# Side-chain swaps in an antibody Fv against a Bacillota CAAX protease-like protein

The starting design was an antibody Fv modelled against a CAAX prenyl protease 2/Lysostaphin resistance protein A-like domain-containing protein from Bacillota.

Target: MGWFMAGLATGMAMMLLVHLVQRAGGWVTMGPGEGFGDGRGWASLAALVAVSALEEWFFRGLLFGWMLPRAGSLATLAATSLLFGLLHLGNRVNGLTVFNAVLAGAAFGAARLHTGGLGLAAGIHVGWNLMQWPLLGYPLYGAEERGFLRFPKLLTARPGGPPLLSGGRFGPEASLLDTAAFGLLLVWLLRRMEWL

Starting design: VH: EVQLVESGGGLVQPGGSLRLSCAASGFTYTYYIDHWVRQAPGKGLEWVASINPNSLMISYADSVKGRFTISADTSKNTAYLQMNSLRAEDTAVYYCARKVYTGFFIDIPGFQYWGQGTLVTVSS VL: DIQMTQSPSSLSASVGDRVTITCRASQSIFDDLAWYQQKPGKAPKLLIYSNSNLYSGVPSRFSGSRSGTDFTLTISSLQPEDFATYYCQQHLSALRTFGQGTKVEIK

Backbone model:
């Protein structure tokens, strides 16, 4: 439980920092929130948390746990990261979104290696998603563009700058700021556990 | 009480093998890295190998690569150093040392805990 | 491979003296240096990590400082229990390396 809460704070802080940079650069416009009176909105929020946690249970719990003693730490990290990135492919992705998904998978895998459990990885993943969507109202992997999900939002974030900086309609995961956030997290974790 | 205890040292002929053990007790930290550090008689400290039992990341000094194998059995709270093809220059007191992680945002990169050491003598 | 060169190899001092020990890295290691104390027949004991941070229970008379790749351990007022051998260790790399040691002897 302590690792999950540390991860939650870390993931939320990472996304908040990305938001503050977006604000300082003028690449996002904020508007009012919506959807808190809708039972479907609350159900969708619960589903987001559950899916994020189940994703980490599968990748960092089952797959990572099975593969680590059989293939070693480098191969396991590489394979789970690539698979995580590939399973986040949709019809509207580009090279940067794929790279960022692989990079996030690597950071979550490093968190799994660092602690020997899935709590830290799951916390970071859930915390980032909670700050991104229900708190700040950024797009999430283009889900609103595709019409799949509708969440309660405290605020609405509308990206308006260069797509490489803002992530555009896809959301922050299509931005270089996502690259920087998860790249720095990965480096920090690798240094902390003395991987080099 | 927190404790690391080495065992398995002794006298061995060149080309021989020994297996050292480092038994840990009293630790409440679940994330740590175990190290072996050796000290030849009258000489300084030389790092030998490390293992992270969670990640299974292993590192060796060049002087022992291919001859020594580090391993861990977390169910027994014990790290091992299998030493093969021993040479006279491997004669040393072998210490195990543990770096622990005491908090998520705190890192103390030094080796906080050490055993008393076990003597390995390689002589014909 | 990061080499650590300690000097002097030994020194003699009296109780109350200010003692300095130097450790030079073969390349930049930032502040990633630890100091250890070892008494005869005993395991090393961590004194300082990350150049200037005292480990728990270490007296404040010990301090560490850096100028470029040159690191200094200072004992401000030597006590009888400080006669020992001191080692630096770089911790930038997972492949840790120690200095050769400095023996501090009673004068």
């Amino acid at each position: 439980m302590g690792w999950f809460m540390a991860g939650l704070a870390t993931g939320m802080a990472m996304m908040l920092l990305v938001h503050l940079v977006q604000r300082a650069g003028g690449w996002v416009t904020m508007g009012p929130g919506e959807g808190f009176g809708d039972g479907r909105g609350w159900a969708s929020l619960a589903a987001l948390v559950a899916v994020s946690a189940l994703e980490e249970w599968f990748f960092r719990g089952l797959l990572f746990g099975w593969m680590l003693p059989r293939a070693g730490s480098l191969a396991t990290l590489a394979a789970t990261s690539l698979l995580f990135g590939l399973l986040h492919l949709g019809n509207r992705v580009n090279g940067l979104t794929v790279f960022n998904a692989v990079l996030a998978g690597a950071a979550f895998g490093a968190a799994r290696l660092h602690t020997g459990g899935l709590g830290l990885a799951a916390g970071i993943h859930v915390g980032w998603n909670l700050m991104q969507w229900p708190l700040l109202g950024y797009p999430l992997y283009g889900a609103e563009e595709r019409g799949f999900l509708r969440f309660p939002k405290l605020l609405t974030a509308r990206p308006g700058g260069p797509p490489l900086l803002s992530g555009g309609r896809f959301g922050p995961e299509a931005s270089l700021l996502d690259t920087a956030a998860f790249g720095l997290l990965l480096v920090w974790l690798l240094r902390r556990m003395e991987w080099l | 009480e927190v404790q690391l205890v080495e065992s398995g040292g002794g006298l061995v002929q060149p080309g021989g093998s020994l297996r050292l053990s480092c038994a840990a007790s009293g630790f409440t930290y679940t994330y740590y890295i175990d190290h072996w550090v050796r000290q030849a008689p009258g000489k300084g400290l030389e790092w030998v190998a490390s293992i992270n039992p969670n990640s299974l990341m292993i590192s060796y000094a060049d002087s022992v690569k291919g001859r020594f194998t580090i391993s861990a059995d977390t169910s027994k709270n014990t790290a091992y150093l299998q030493m093969n093809s021993l040479r006279a220059e491997d004669t040393a007191v072998y210490y195990c040392a543990r770096k622990v992680y005491t908090g998520f945002f705190i890192d103390i990169p030094g080796f906080q805990y050490w055993g008393q050491g076990t003597l390995v003598t390689v002589s014909s | 491979d990061i080499q650590m060169t300690q000097s002097p190899s030994s020194l003699s001092a009296s109780v109350g003296d200010r003692v300095t020990i130097t450790c030079r890295a073969s390349q930049s290691i930032f502040d990633d240096l630890a100091w250890y104390q070892q008494k005869p027949g005993k395991a090393p004991k961590l004194l300082i990590y990350s150049n200037s941070n005292l480990y728990s229970g270490v007296p404040s008379r010990f301090s560490g400082s850096r100028s470029g790749t040159d690191f200094t351990l200072t004992i401000s007022s030597l006590q009888p229990e400080d006669f020992a051998t001191y080692y630096c260790q770089q911790h930038l790399s997972a492949l840790r390396t120690f200095g050769q040691g400095t023996k501090v002897e009673i004068k």

All structures and binding effects here were computed, not measured. Numbering runs sequentially along each chain.

Heavy-chain CDR-H3 lay against target Trp3, Leu120, Trp188 and Arg192, while CDR-H2 reached Leu68, Leu113, Gly116 and Trp195. Heavy-chain Lys99 and light-chain Arg96 formed salt bridges with target Glu194. Each design was compared with the template, the best design up to that point.

## Heavy-chain p.Asn52Val and p.Phe105Asn

Asn52 had grazed target Met193, and Phe105 had brushed Thr10 and Arg192. The design was predicted to bind far worse. It had no reliable pose, leaving the cause unclear.

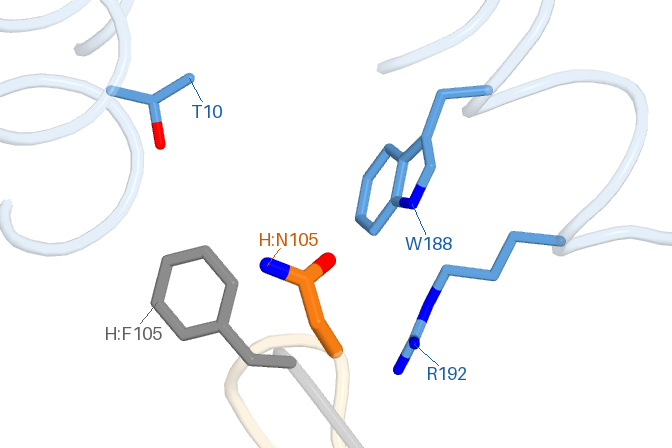
Heavy-chain p.Phe105Asn overlaid on the template pose near target Thr10, Trp188 and Arg192, with the old side chain gray, the new orange and the target blue. Only one of the repeated predictions is pictured each time, with dashes for its possible hydrogen bonds; the text counts only contacts that most of the models share.

## Heavy-chain p.Ile33Val and p.Phe105Leu

Ile33 had rested against target Glu194, and Phe105 lightly against Thr10 and Arg192. Predicted affinity decreased sharply. Again no convincing pose emerged. Both designs so far had removed the ring at 105, suggesting that it mattered, although neither isolated it.

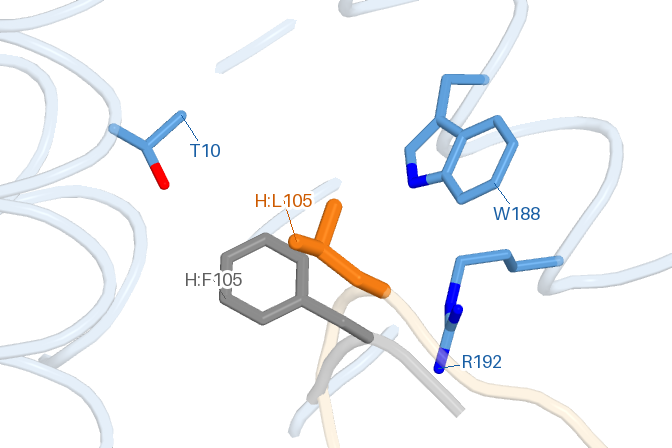
Heavy-chain p.Phe105Leu with target Thr10, Trp188 and Arg192.

## Heavy-chain p.Met57Val and light-chain p.Ser93Leu

Met57 had packed against target Trp195, while Ser93 just reached Leu196. The design ranked about level with the template, which stayed. Both replacements preserved these contacts, and light-chain Ala94 gained a backbone hydrogen bond to Leu196 without evident benefit.

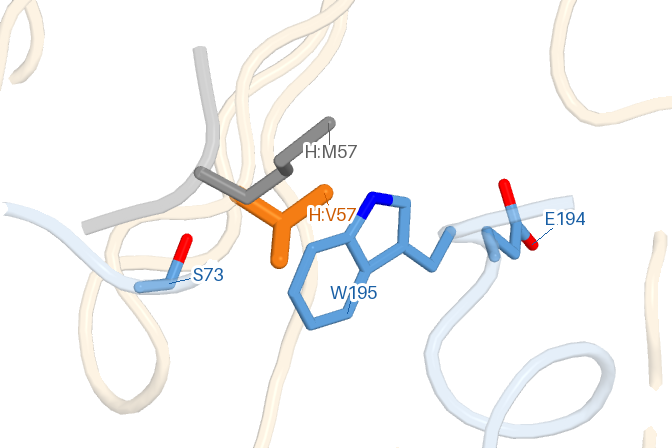
Heavy-chain p.Met57Val with target Ser73, Glu194 and Trp195.

## Heavy-chain p.Asn52His and p.Phe105Tyr

Asn52 had only skimmed target Met193, as Phe105 had Thr10 and Arg192. The pair was predicted to strengthen binding and was carried forward. His52 packed against target His114 and Met193, while Tyr105 hydrogen-bonded to Thr10. Heavy-chain Asn54 also gained a hydrogen bond to the His114 backbone. A new ring at 52 and an added hydroxyl at 105 could each have helped.

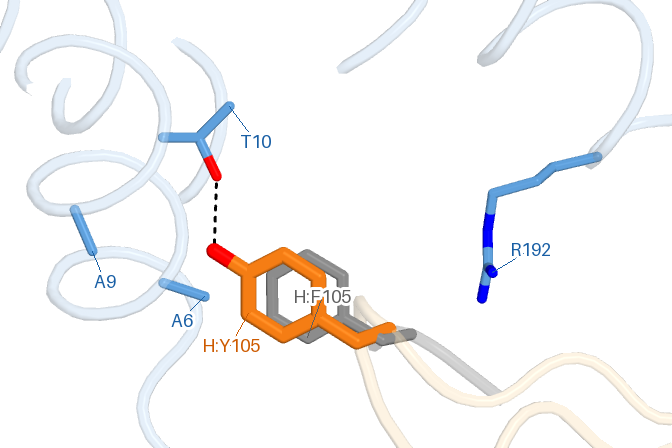
Heavy-chain p.Phe105Tyr with target Ala6, Ala9, Thr10 and Arg192.

## Heavy-chain p.Ser55Arg and light-chain p.Arg96Tyr

Ser55 had touched target Leu113 and made a backbone hydrogen bond with Ser73; Arg96 had paired with Glu194. This design ranked far lower. Its pose was uncertain, but crowding at 55 and loss of the charge at 96 were both plausible causes.

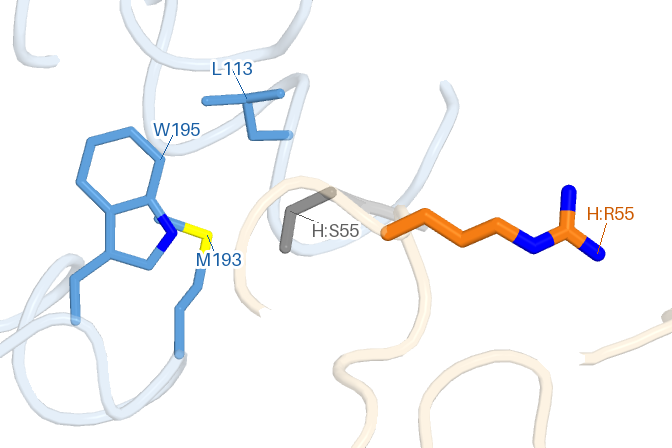
Heavy-chain p.Ser55Arg overlaid on the template pose near target Leu113, Met193 and Trp195.

## Heavy-chain p.Tyr31Thr

Tyr31, in CDR-H1, had hydrogen-bonded to target Trp3 and lain against Trp3 and Thr115. The design was predicted to bind far better and became the template. Thr31 packed against target His114, to which heavy-chain His52 now hydrogen-bonded. Heavy-chain Phe104 gained contact with Leu189 but lost Ala6, and Asp107 met Arg192. The smaller side chain probably let the loops settle more closely.

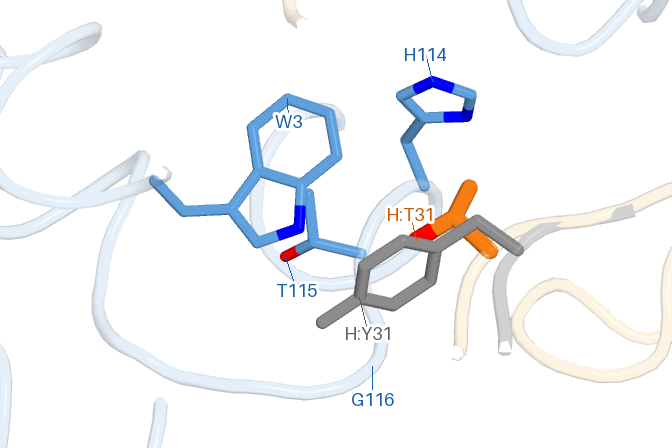
Heavy-chain p.Tyr31Thr with target Trp3, His114, Thr115 and Gly116.

## Heavy-chain p.Tyr101Ser and p.Gly103Glu

Tyr101 had packed against target His114 and Arg192 and hydrogen-bonded to the Arg192 backbone. Gly103 had also made a backbone bond with Arg192. Predicted affinity decreased. Ser101 only brushed target Trp3 and His114, while Glu103 lay against Gly2 and Trp3. Both had released Arg192, which likely outweighed the new packing.

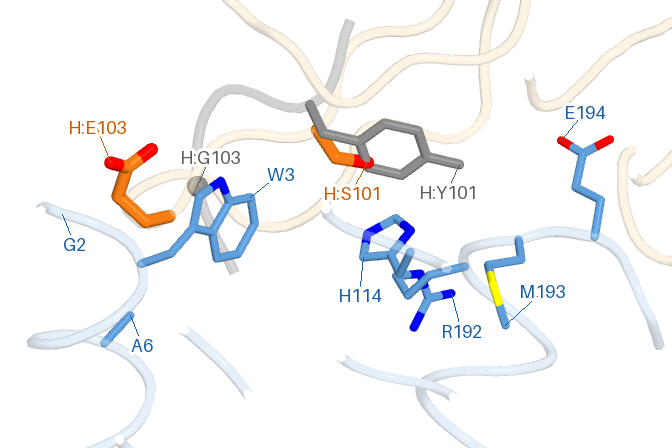
Heavy-chain p.Tyr101Ser and p.Gly103Glu with target Gly2, Trp3, His114 and Arg192.

## Heavy-chain p.Asn54Leu and p.Ile106Leu

Asn54 had hydrogen-bonded to the backbone of target His114 and Thr115, and the Ile106 backbone to Arg192. The swaps were predicted to weaken binding. Leu106 kept its bond. Leu54 packed against Thr115 and Gly116 but lacked the amide that had bonded to the target backbone, making it the likelier cause.

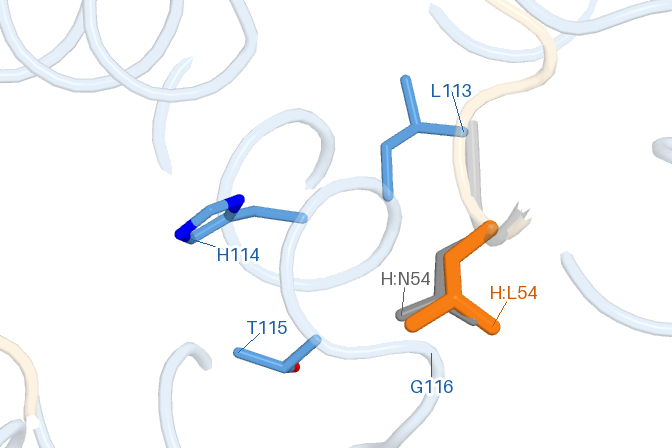
Heavy-chain p.Asn54Leu with target Leu113, His114, Thr115 and Gly116.

## Heavy-chain p.Ser55Trp and p.Gly103Glu

In this template, Ser55 had touched target Leu113 and hydrogen-bonded with Ser73 and Trp195; Gly103 had bonded with Arg192. The design ranked far lower. Trp55 retained only the Ser73 bond, Glu103 found no stable partner, and heavy-chain His52 and Asn54 lost their bonds to His114. The bulky indole may have displaced CDR-H2, though the glutamate could also have contributed.

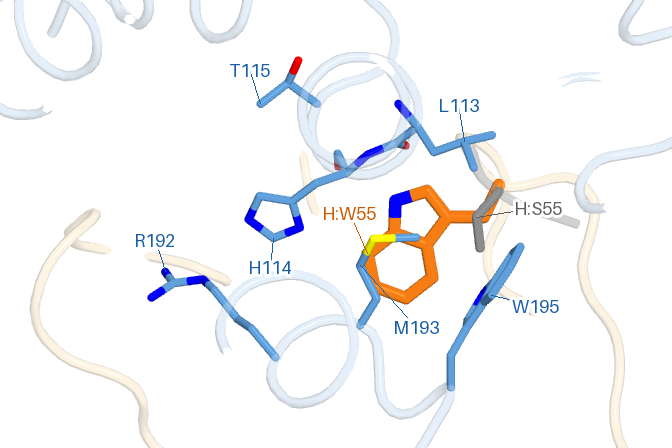
Heavy-chain p.Ser55Trp with target Leu113, His114, Met193 and Trp195.

## Light-chain p.Arg96Lys

Arg96 had formed a salt bridge with target Glu194. Predicted affinity was essentially unchanged, and the template stayed. Lys96 made the same bridge, suggesting that either positive side chain sufficed.

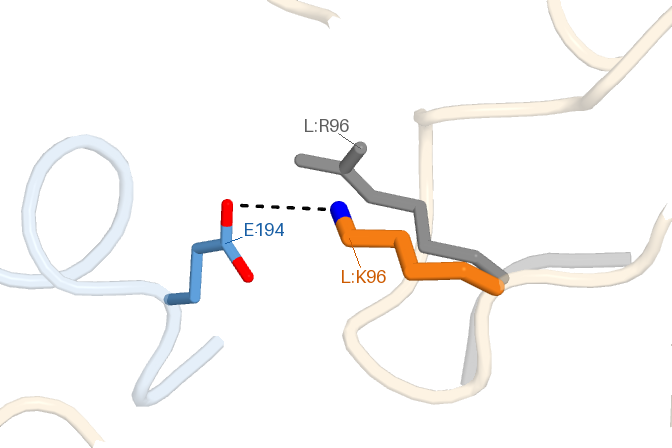
Light-chain p.Arg96Lys with target Glu194.

## Heavy-chain p.Phe104Ile

Phe104 had nestled among target Trp3, Thr10, Leu120, Trp188 and Leu189, its backbone bonding with Arg192. The design ranked about the same and was not adopted. Ile104 kept Leu120, Trp188 and the Arg192 bond, and added a backbone bond with Trp188, while heavy-chain Gly103 and Ile106 lost their Arg192 bonds. A smaller hydrophobic side chain apparently served here too.

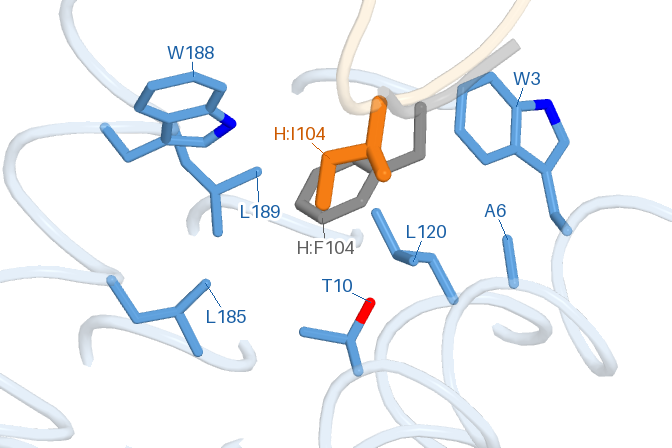
Heavy-chain p.Phe104Ile with target Trp3, Thr10, Leu120, Trp188 and Leu189.

## Heavy-chain p.Thr31Val and p.Ser55Ala

Thr31 had rested on target His114, while Ser55 contacted Ser73, Leu113 and Trp195. Predicted affinity increased, and both swaps entered the template. Val31 packed against target Trp3, His114 and Thr115. Ala55 stayed against Leu113 and formed a backbone-to-backbone hydrogen bond with it, and heavy-chain Lys99 regained its Glu194 bridge. Small nonpolar side chains seemed to fit snugly, though their separate contributions were unknown.

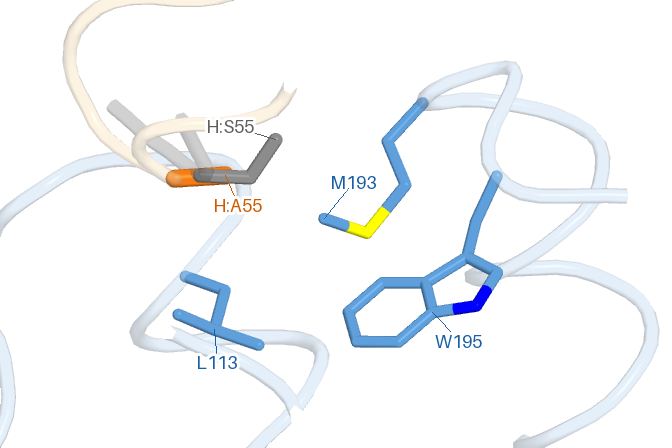
Heavy-chain p.Ser55Ala with target Leu113, Met193 and Trp195.

## Heavy-chain p.Val31Leu and p.Asn54His

Val31 had touched target Trp3, His114 and Thr115, and Asn54 had bonded to the His114 and Thr115 backbone. The design was predicted to bind worse. Leu31 kept the same partners, but His54, like leucine earlier, packed without those hydrogen bonds. Their loss, or extra bulk at 31, could explain the decline.

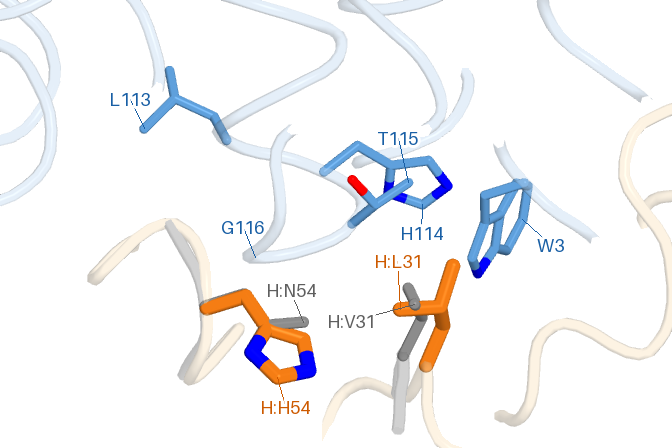
Heavy-chain p.Val31Leu and p.Asn54His with target Trp3, His114, Thr115 and Gly116.

## Light-chain p.His91Lys and p.Leu92Ile

His91 had grazed target Arg191, with which Leu92 made a backbone hydrogen bond. The swaps left predicted binding about the same and were not kept. Lys91 formed a salt bridge with target Glu194, while Ile92 lost the Arg191 bond and merely brushed Leu196. Gain and loss may have cancelled.

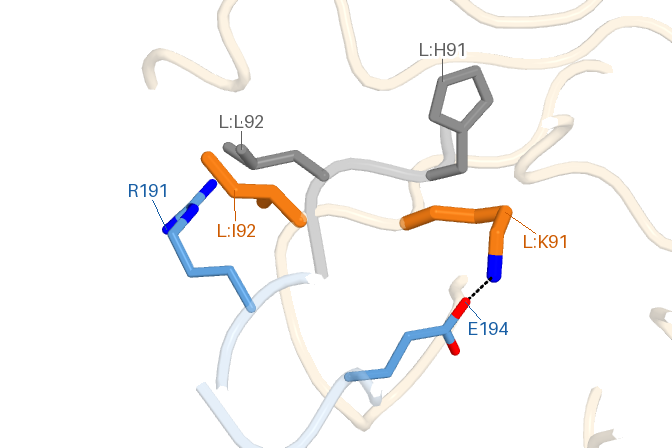
Light-chain p.His91Lys and p.Leu92Ile with target Arg191 and Glu194.

## Heavy-chain p.Val31Met and p.Asp107Leu

Val31 had packed against target Trp3, His114 and Thr115, and Asp107 against Arg192. The design ranked lower. Met31 kept those partners, but Leu107 scarcely reached Arg192. As in the Leu31 design, heavy-chain Phe104 lost Leu189 and Tyr105 lost a hydrogen bond to the Ala6 backbone. A longer residue at 31 may have nudged CDR-H3, and removing a negative charge beside Arg192 may also have hurt.

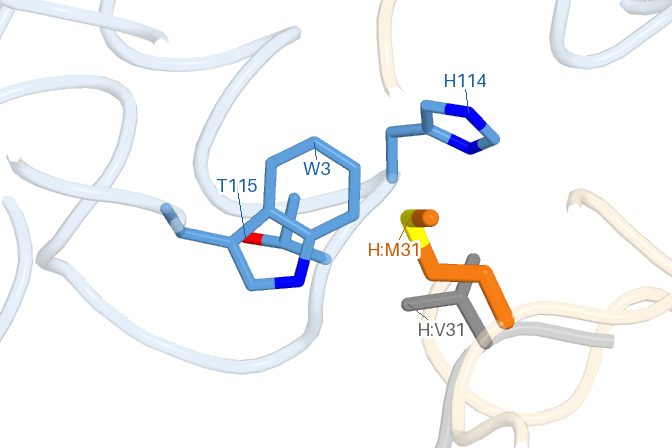
Heavy-chain p.Val31Met with target Trp3, His114 and Thr115.

## Heavy-chain p.Phe104Asn

Phe104 had sat among target Trp3, Ala6, Thr10, Leu120, Trp188 and Leu189. The swap was predicted to weaken binding greatly. The pose shifted, Asn104 held no lasting contact, and heavy-chain Gly103 and Tyr105 lost bonds to target Arg192 and Ala6, respectively. Unlike isoleucine, a polar amide presumably could not anchor in this hydrophobic patch.

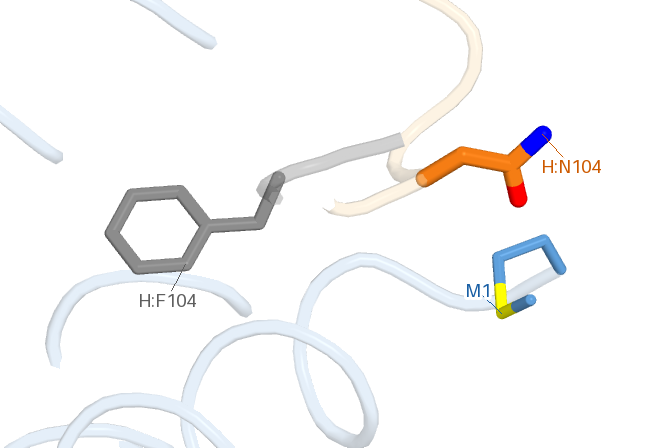
Heavy-chain p.Phe104Asn near target Met1, with the template laid onto the new pose.

## What the target wanted

The best design carried heavy-chain p.Tyr31Val, p.Asn52His, p.Ser55Ala and p.Phe105Tyr. It ranked far higher than the starting design, with a confidently predicted interface.

Final design: VH: EVQLVESGGGLVQPGGSLRLSCAASGFTYTVYIDHWVRQAPGKGLEWVASIHPNALMISYADSVKGRFTISADTSKNTAYLQMNSLRAEDTAVYYCARKVYTGFYIDIPGFQYWGQGTLVTVSS VL: DIQMTQSPSSLSASVGDRVTITCRASQSIFDDLAWYQQKPGKAPKLLIYSNSNLYSGVPSRFSGSRSGTDFTLTISSLQPEDFATYYCQQHLSALRTFGQGTKVEIK

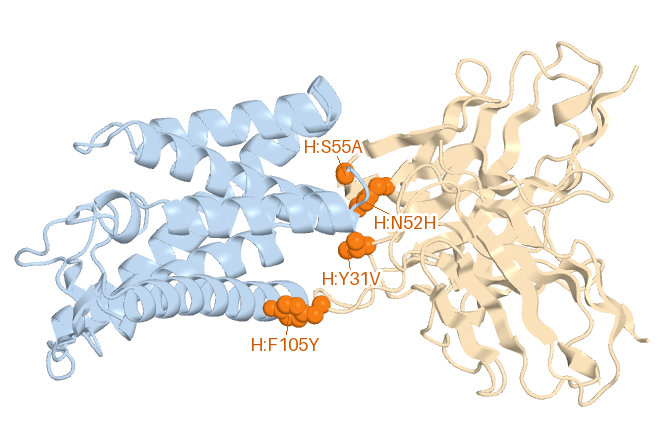
The final complex, with the target pale blue, the binder pale orange and side chains differing from the start as orange spheres.

The predictions favored a hydrophobic anchor, phenylalanine or isoleucine, at heavy-chain 104 against target Leu120 and Trp188. Around it, they favored Tyr105 bonding to target Ala6 and Thr10, and Tyr101, Gly103 and Asp107 holding Arg192. Along target Leu113 to Gly116, they preferred heavy-chain valine or threonine at 31, histidine at 52, asparagine at 54 and alanine at 55. Target Glu194 was paired with heavy-chain Lys99 and either arginine or lysine at light-chain 96.

The clearest features to avoid were heavy-chain tyrosine at 31 and polar asparagine at 104. Designs also ranked lower with bulk at heavy-chain 31 or 55, glutamate at 103, no amide at 54, no ring at 105 or no charge at light-chain 96, although that evidence came from paired swaps.